# Minibinder design against a Variovorax guangxiensis protein-tyrosine-phosphatase

Target sequence: MKTPSVLFICTGNICRSPTAHVLLMHKARAAGFDVEVDSAAISNEECGNPPDPRSVAEARRRGIEMHAHCARQVRKSDFDRFELIIGMTAQHCAALRRLAPASTAGKIHLFTEYADGIEGDVPDPWYGGQKDFVEVFDLIDLGVDGLLARLQADAGATSAPARPPRR

Starting binder: GLSLSELLKELAKIEAGEPEKQKEKLREAIEVFREGNASPEEKKEFRRVLRKALYQFVDDPEIMELIEEGAKALKAQ

All structures and binding effects described here were predicted computationally, and none was measured in an experiment.

## The interface edges and outer surface

The first mutant was V58H+A71G. The binder's loop residue V58 lay against target P53, and A71, in helix 4, against target Y127. The modelled interaction got stronger, and this became the working design. H58 kept the proline contact. G71 only grazed target Y127, but binder K72 gained a backbone-to-backbone hydrogen bond with that tyrosine, and binder R51 reached target E45. Removing the methyl group may have let the backbones approach, though neither mutation was tested alone.

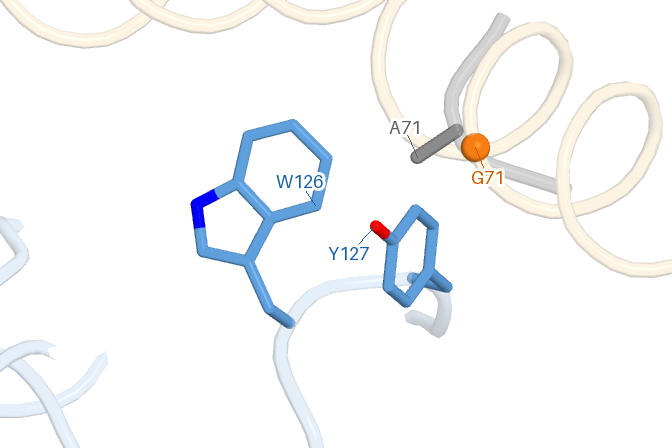
A71G beside target W126 and Y127, with the old side chain in gray, the new in orange and target residues in blue. Throughout, dashed lines are the polar contacts of just the one model drawn; a bond that most other predictions lack is treated as absent in the text.

K9A+E42Q changed residues in helices 1 and 3 that had no lasting contact with the target. Predicted binding was essentially unchanged, and the mutations were dropped. Neither replacement engaged the target, which probably explains the indifference.

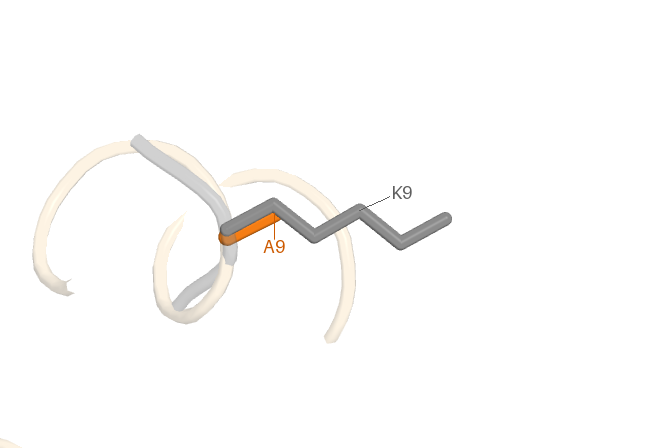
K9A, with no target residue near enough to be drawn.

## Helix 3 and its neighbours

In N37E+L54D+E68Q+A76K, two mutations fell at the interface: L54 in helix 3 had rested on target P53 and R54, and E68 in helix 4 on target G128 and G129. The set was predicted to destabilize the complex greatly and was discarded. No reliable binding arrangement emerged. Burying a carboxylate against a nonpolar proline ring is a plausible cause, though the other mutations may have contributed.

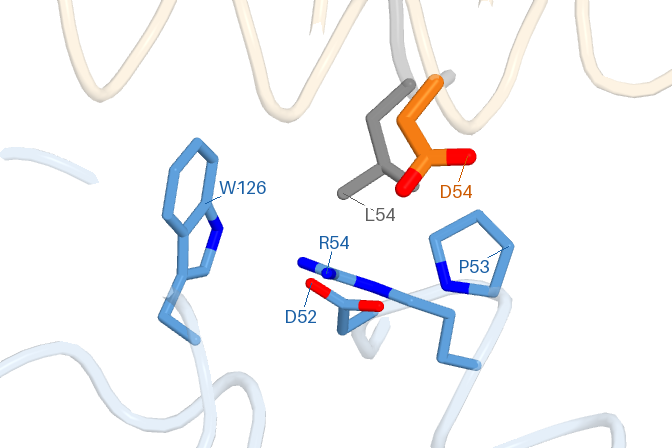
L54D among target D52, P53, R54 and W126.

R51Q+L54I+E69Q+G71A replaced the arginine that formed salt bridges with target E45 and E46, the leucine on target P53 and R54, a noncontacting glutamate and the glycine near target Y127. The modelled interaction held level, so the working design stayed. Q51 touched target I14 and hydrogen-bonded to target D52 and W126, while binder L50, I54, A71 and L74 all met that tryptophan. These gains may have been offset by lost salt bridges, including that of binder R47 to target E45, and by the loss of binder K72's backbone bond.

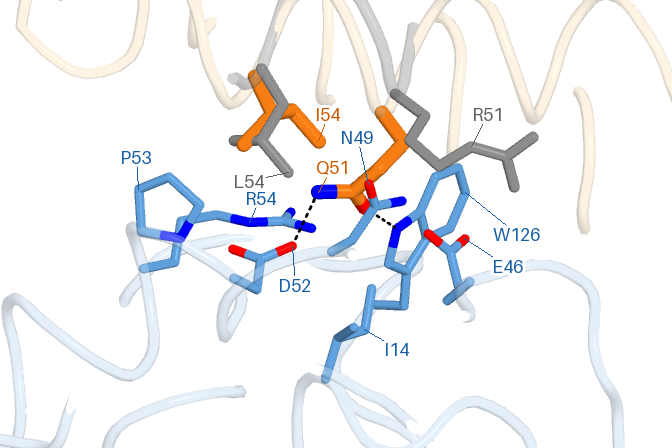
R51Q+L54I with target I14, E46, D52, P53 and W126.

Next came R47W+G71V. Binder R47 had paired with target E45 and E46, leaned on target W126 and Y127, and hydrogen-bonded to the tyrosine, which G71 only brushed. The modelled interaction got much weaker, and the pair was set aside. The binder could not be placed with confidence, perhaps because it lost charge pairing while gaining bulk beside the aromatic rings.

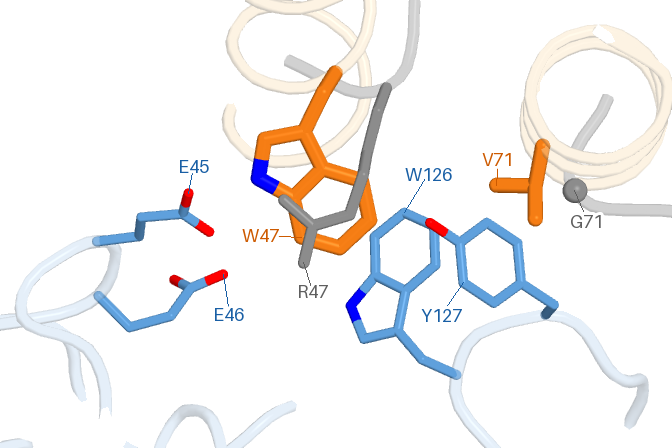
R47W+G71V near target E45, E46, W126 and Y127.

R47F+G71A altered the same two residues, with the same contacts at stake. It was predicted to destabilize the complex and was not kept. F47 and A71 both lay against target W126 and Y127, but the salt bridges from position 47 disappeared, as did binder R51's bridge to target E45 and binder K72's backbone bond. Nonpolar contact apparently did not repay these polar losses.

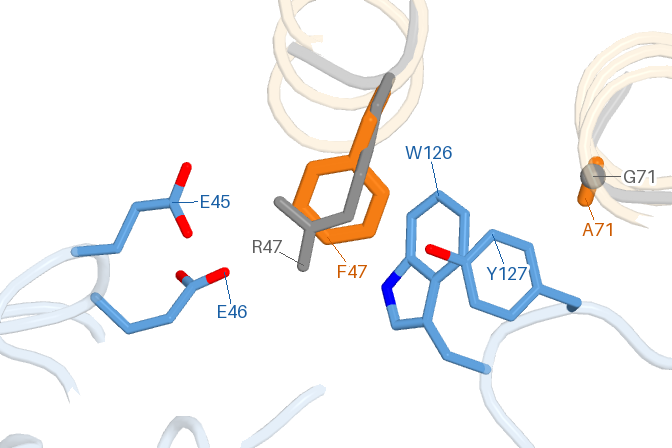
R47F+G71A near target E45, E46, W126 and Y127.

Q22M+R51Q+L54I+D59K revisited the arginine bridging target E45 and E46 and the leucine on target P53 and R54, along with two noncontacting residues. The modelled interaction got stronger, and all four mutations entered the working design. Q51 again touched target I14 and bonded to target D52 and W126, a suitable role for an amide that both donates and accepts hydrogen bonds. I54 sat on target P53, and binder L50 and L74 met target W126, although binder R47 lost its bridge to target E45. Unlike the earlier R51Q+L54I mutant, this one retained G71 and the K72 backbone bond, which may explain the difference. M22 and K59 made no steady contact, but indirect effects cannot be excluded.

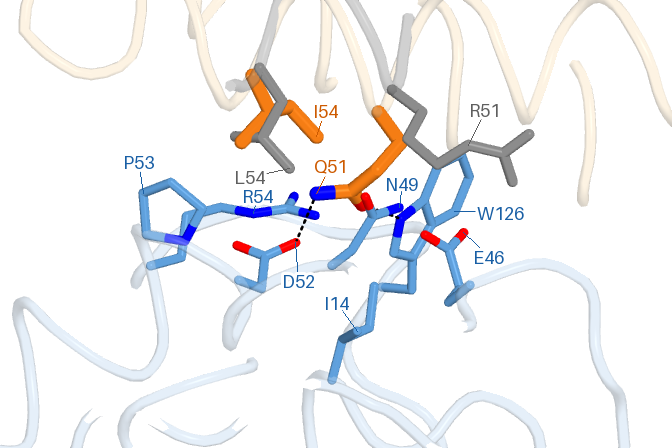
R51Q+L54I with target I14, E46, D52, P53 and W126.

## Around the target's aromatic loop

R47Y+L50M+E68D+G71R surrounded one target loop: R47 and L50 had touched its W126, E68 its G128 and G129, and G71 had skimmed its W126 and Y127. A large destabilization was predicted, and the mutant was dropped. With no dependable model of the complex, crowding by arginine at position 71 is only a possible explanation.

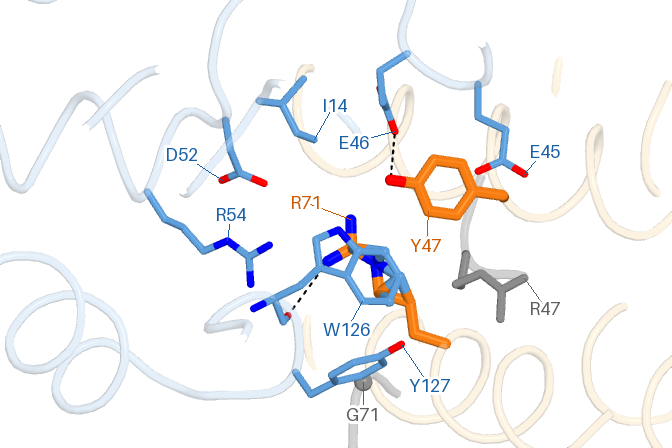
R47Y+G71R with nearby target residues, including E45, E46, W126 and Y127.

K59E+G71A reversed a noncontacting loop charge and added a methyl group where glycine skimmed target W126 and Y127. Predicted stability hardly moved, and the working design stood. A71 settled against both rings while binder K72 lost its backbone bond, suggesting a roughly even trade.

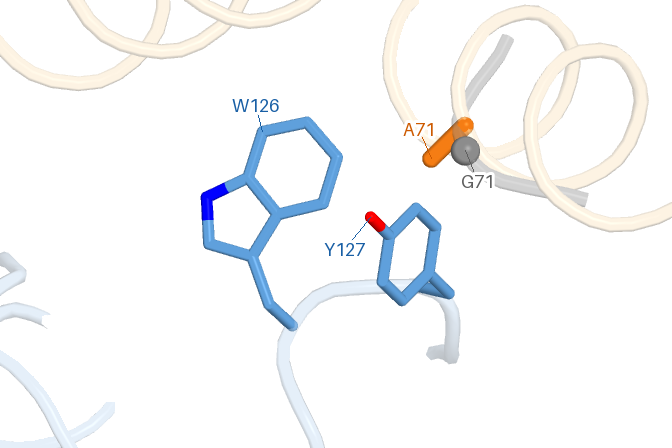
G71A beside target W126 and Y127.

R47H+L50M exchanged two helix 3 residues that rested on target W126. The modelled interaction was about as strong as before, and neither mutation was retained. Both new side chains kept that contact, and H47 also reached target Y127. Arginine may have been replaceable here because it no longer formed salt bridges in the working design.

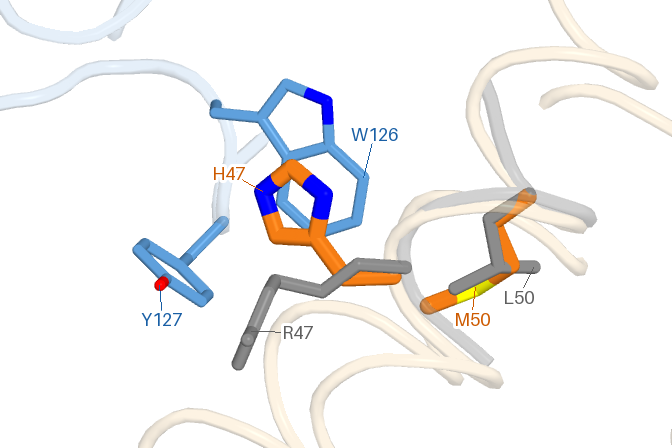
R47H+L50M against target W126 and Y127.

## The target's proline patch and glycine pair

In R47Y+I54F+Y55K+L74E, the original R47 and L74 had contacted the target's aromatic loop, and I54 its P53. Binder Y55 had covered target N49, P50 and P53 and hydrogen-bonded to the P50 backbone. The modelled interaction became far weaker, and the set was rejected. No trustworthy pose was found. Putting charges in place of tyrosine and leucine may have spoiled packing on both patches.

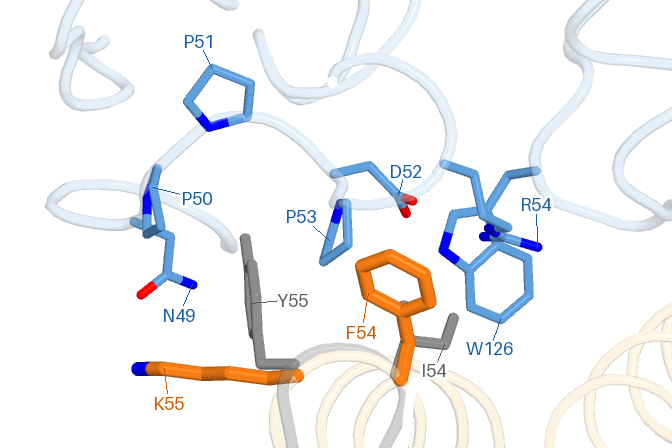
Y55K+I54F, overlaid on the working design's pose, near target N49, P50, P53 and W126.

M64R+E68R+K72R+K75R lined helix 4 with arginine. M64 had touched target R54, E68 the target's glycine pair, and both lysines target Y127, K72 through its backbone. This was predicted to destabilize the complex severely and was not adopted. The binder's placement was uncertain, but repulsion between R64 and target R54 could have played a part.

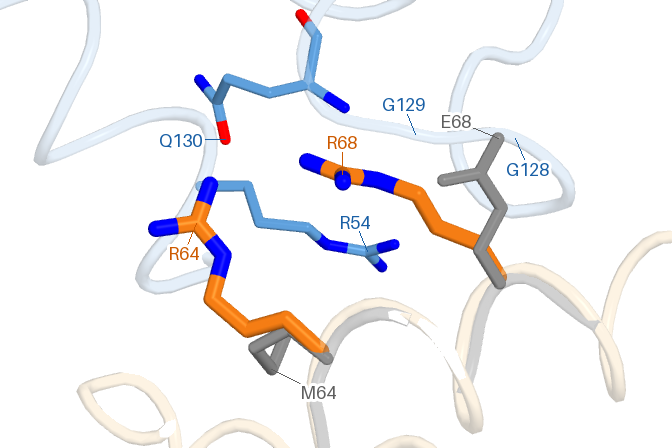
E68R+M64R, overlaid on the working design's pose, near target R54, G128, G129 and Q130.

I54N+Y55R+H58F+E68Q changed three residues gathered on target P53 and the glutamate on the glycine pair, close to the like charge of target D132. The modelled interaction got weaker, leaving the working design in place. Yet N54 hydrogen-bonded to target D52, R55 paired with target E46 and bonded to the target backbone at P50 and P51, F58 spread onto target R54 and A57, and Q68 stayed on the glycines. The new polar bonds may not have repaid the cost of shedding water. Position 55 also left target P53, and binder Q51 left target I14.

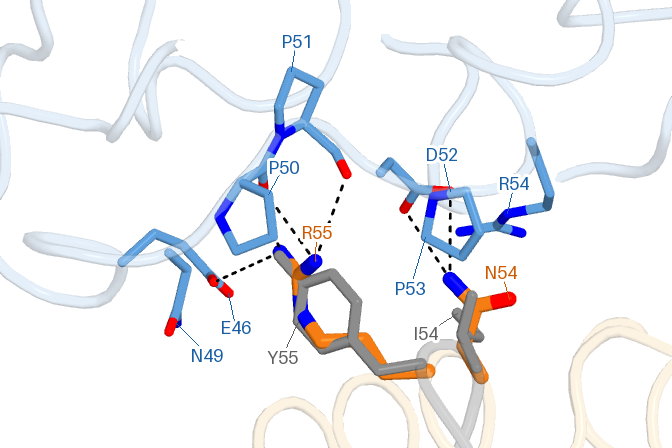
Y55R+I54N with target E46, N49, P50, P51, D52 and P53.

## Helix 4 and the surrounding contacts

R47W+Q51E+G71W+L74Q replaced four residues around target W126, including the glutamine bonded to both it and target D52. Predicted binding fell sharply, and the mutant was discarded. It had no credible docked arrangement. E51 might have repelled target D52, and the added tryptophans might have lacked room.

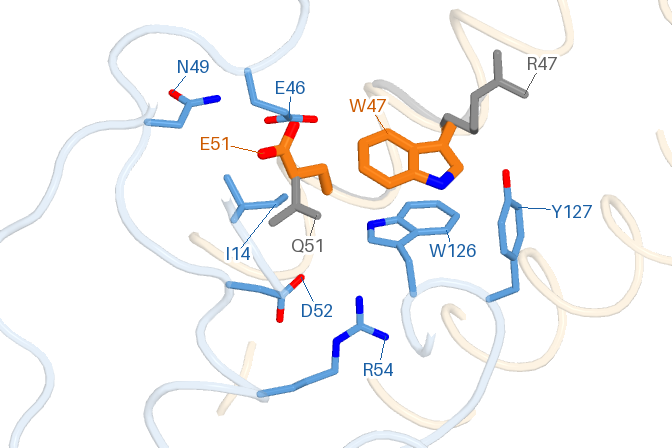
Q51E+R47W, overlaid on the working design's pose, near target I14, E46, D52, W126 and Y127.

Before K44R+M64I+G71N+L74W, binder K44 touched target E45, M64 touched target R54, and G71 and L74 faced target W126 and Y127. The modelled interaction got much weaker, so nothing was carried forward. N71 bonded to the target W126 backbone, but R44 and I64 made no steady contact, and W74 held only the tyrosine. Binder E68 left target G128, and binder K72 lost its backbone bond, suggesting that the larger residues displaced helix 4.

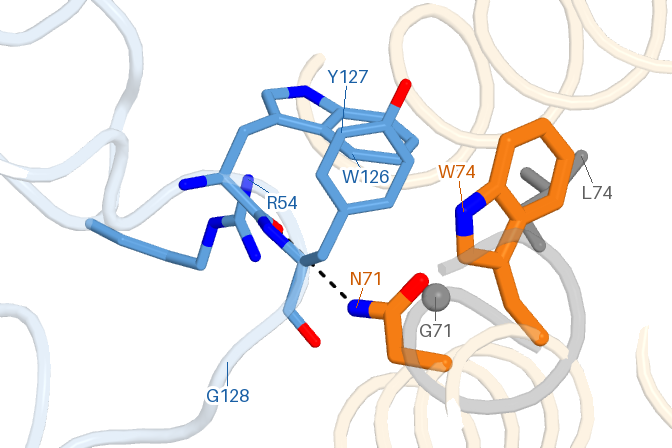
G71N+L74W with target R54, W126, Y127 and G128.

K44R+H58F altered the lysine on target E45 and the histidine on target P53. Computed stability remained similar, and the pair was left out. R44 scarcely reached the glutamate, while F58 covered target P53, R54 and A57. Either the effects cancelled or neither mattered much.

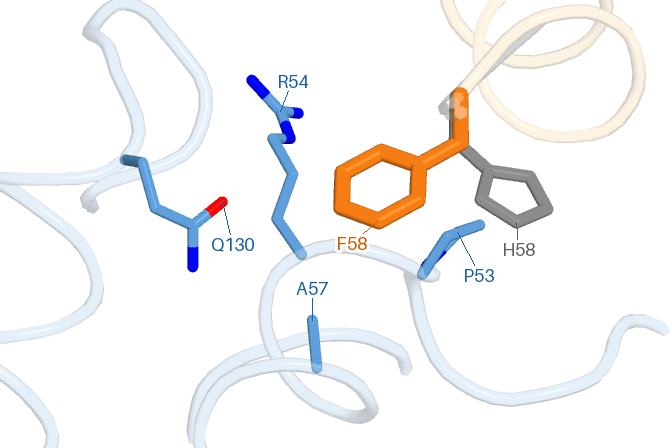
H58F beside target P53, R54, A57 and Q130.

M64F+E68D+G71Q+L74A ran along helix 4, where the old residues faced target R54, the glycine pair and the two aromatic rings. It was predicted to destabilize the complex heavily and was dropped. Q71 bonded to the target W126 backbone, but F64 and D68 lost steady contact, A74 kept only target Y127, and binder K72's backbone bond vanished. A new hydrogen bond again seemed unable to compensate for a poorly seated helix.

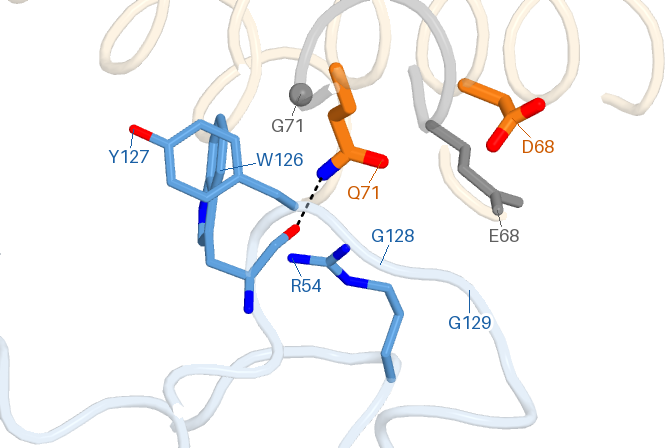
G71Q+E68D with target R54, W126, Y127, G128 and G129.

## The whole interface

The best design carried Q22M+R51Q+L54I+V58H+D59K+A71G. Its interface was confidently predicted, and its modelled interaction was far stronger than the starting binder's.

Final binder: GLSLSELLKELAKIEAGEPEKMKEKLREAIEVFREGNASPEEKKEFRRVLQKAIYQFHKDPEIMELIEEGGKALKAQ

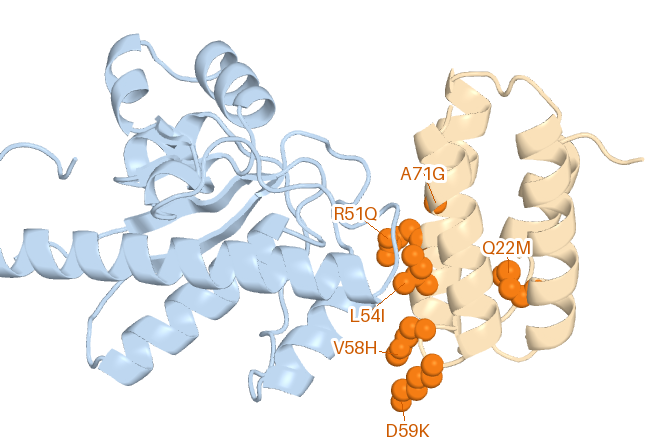
The final complex, with the target in pale blue, the binder in pale orange and side chains that differ from the start as orange spheres.

The predictions favored a binder that covered two target patches. At target W126 and Y127, this meant nonpolar residues at binder positions 50 and 74, flanked by R47 and K75, and a very small residue at 71. Glycine there went with the backbone bond from binder K72, and alanine was tolerated. At target P50 and P53, it meant binder Y55, an aliphatic residue at 54, and histidine or phenylalanine at 58. Between the patches, the neutral amide of binder Q51, introduced alongside I54, linked target D52 and W126. Binder M64 and E68 seated helix 4 against target R54 and the glycine pair.

The predictions disfavored mutants with anything larger than alanine at binder position 71, large aromatics at 47, an acid at 51, or charged or strongly polar replacements at 54, 55, 64 and 74. Each of these came with other mutations, so the individual costs remain inferences.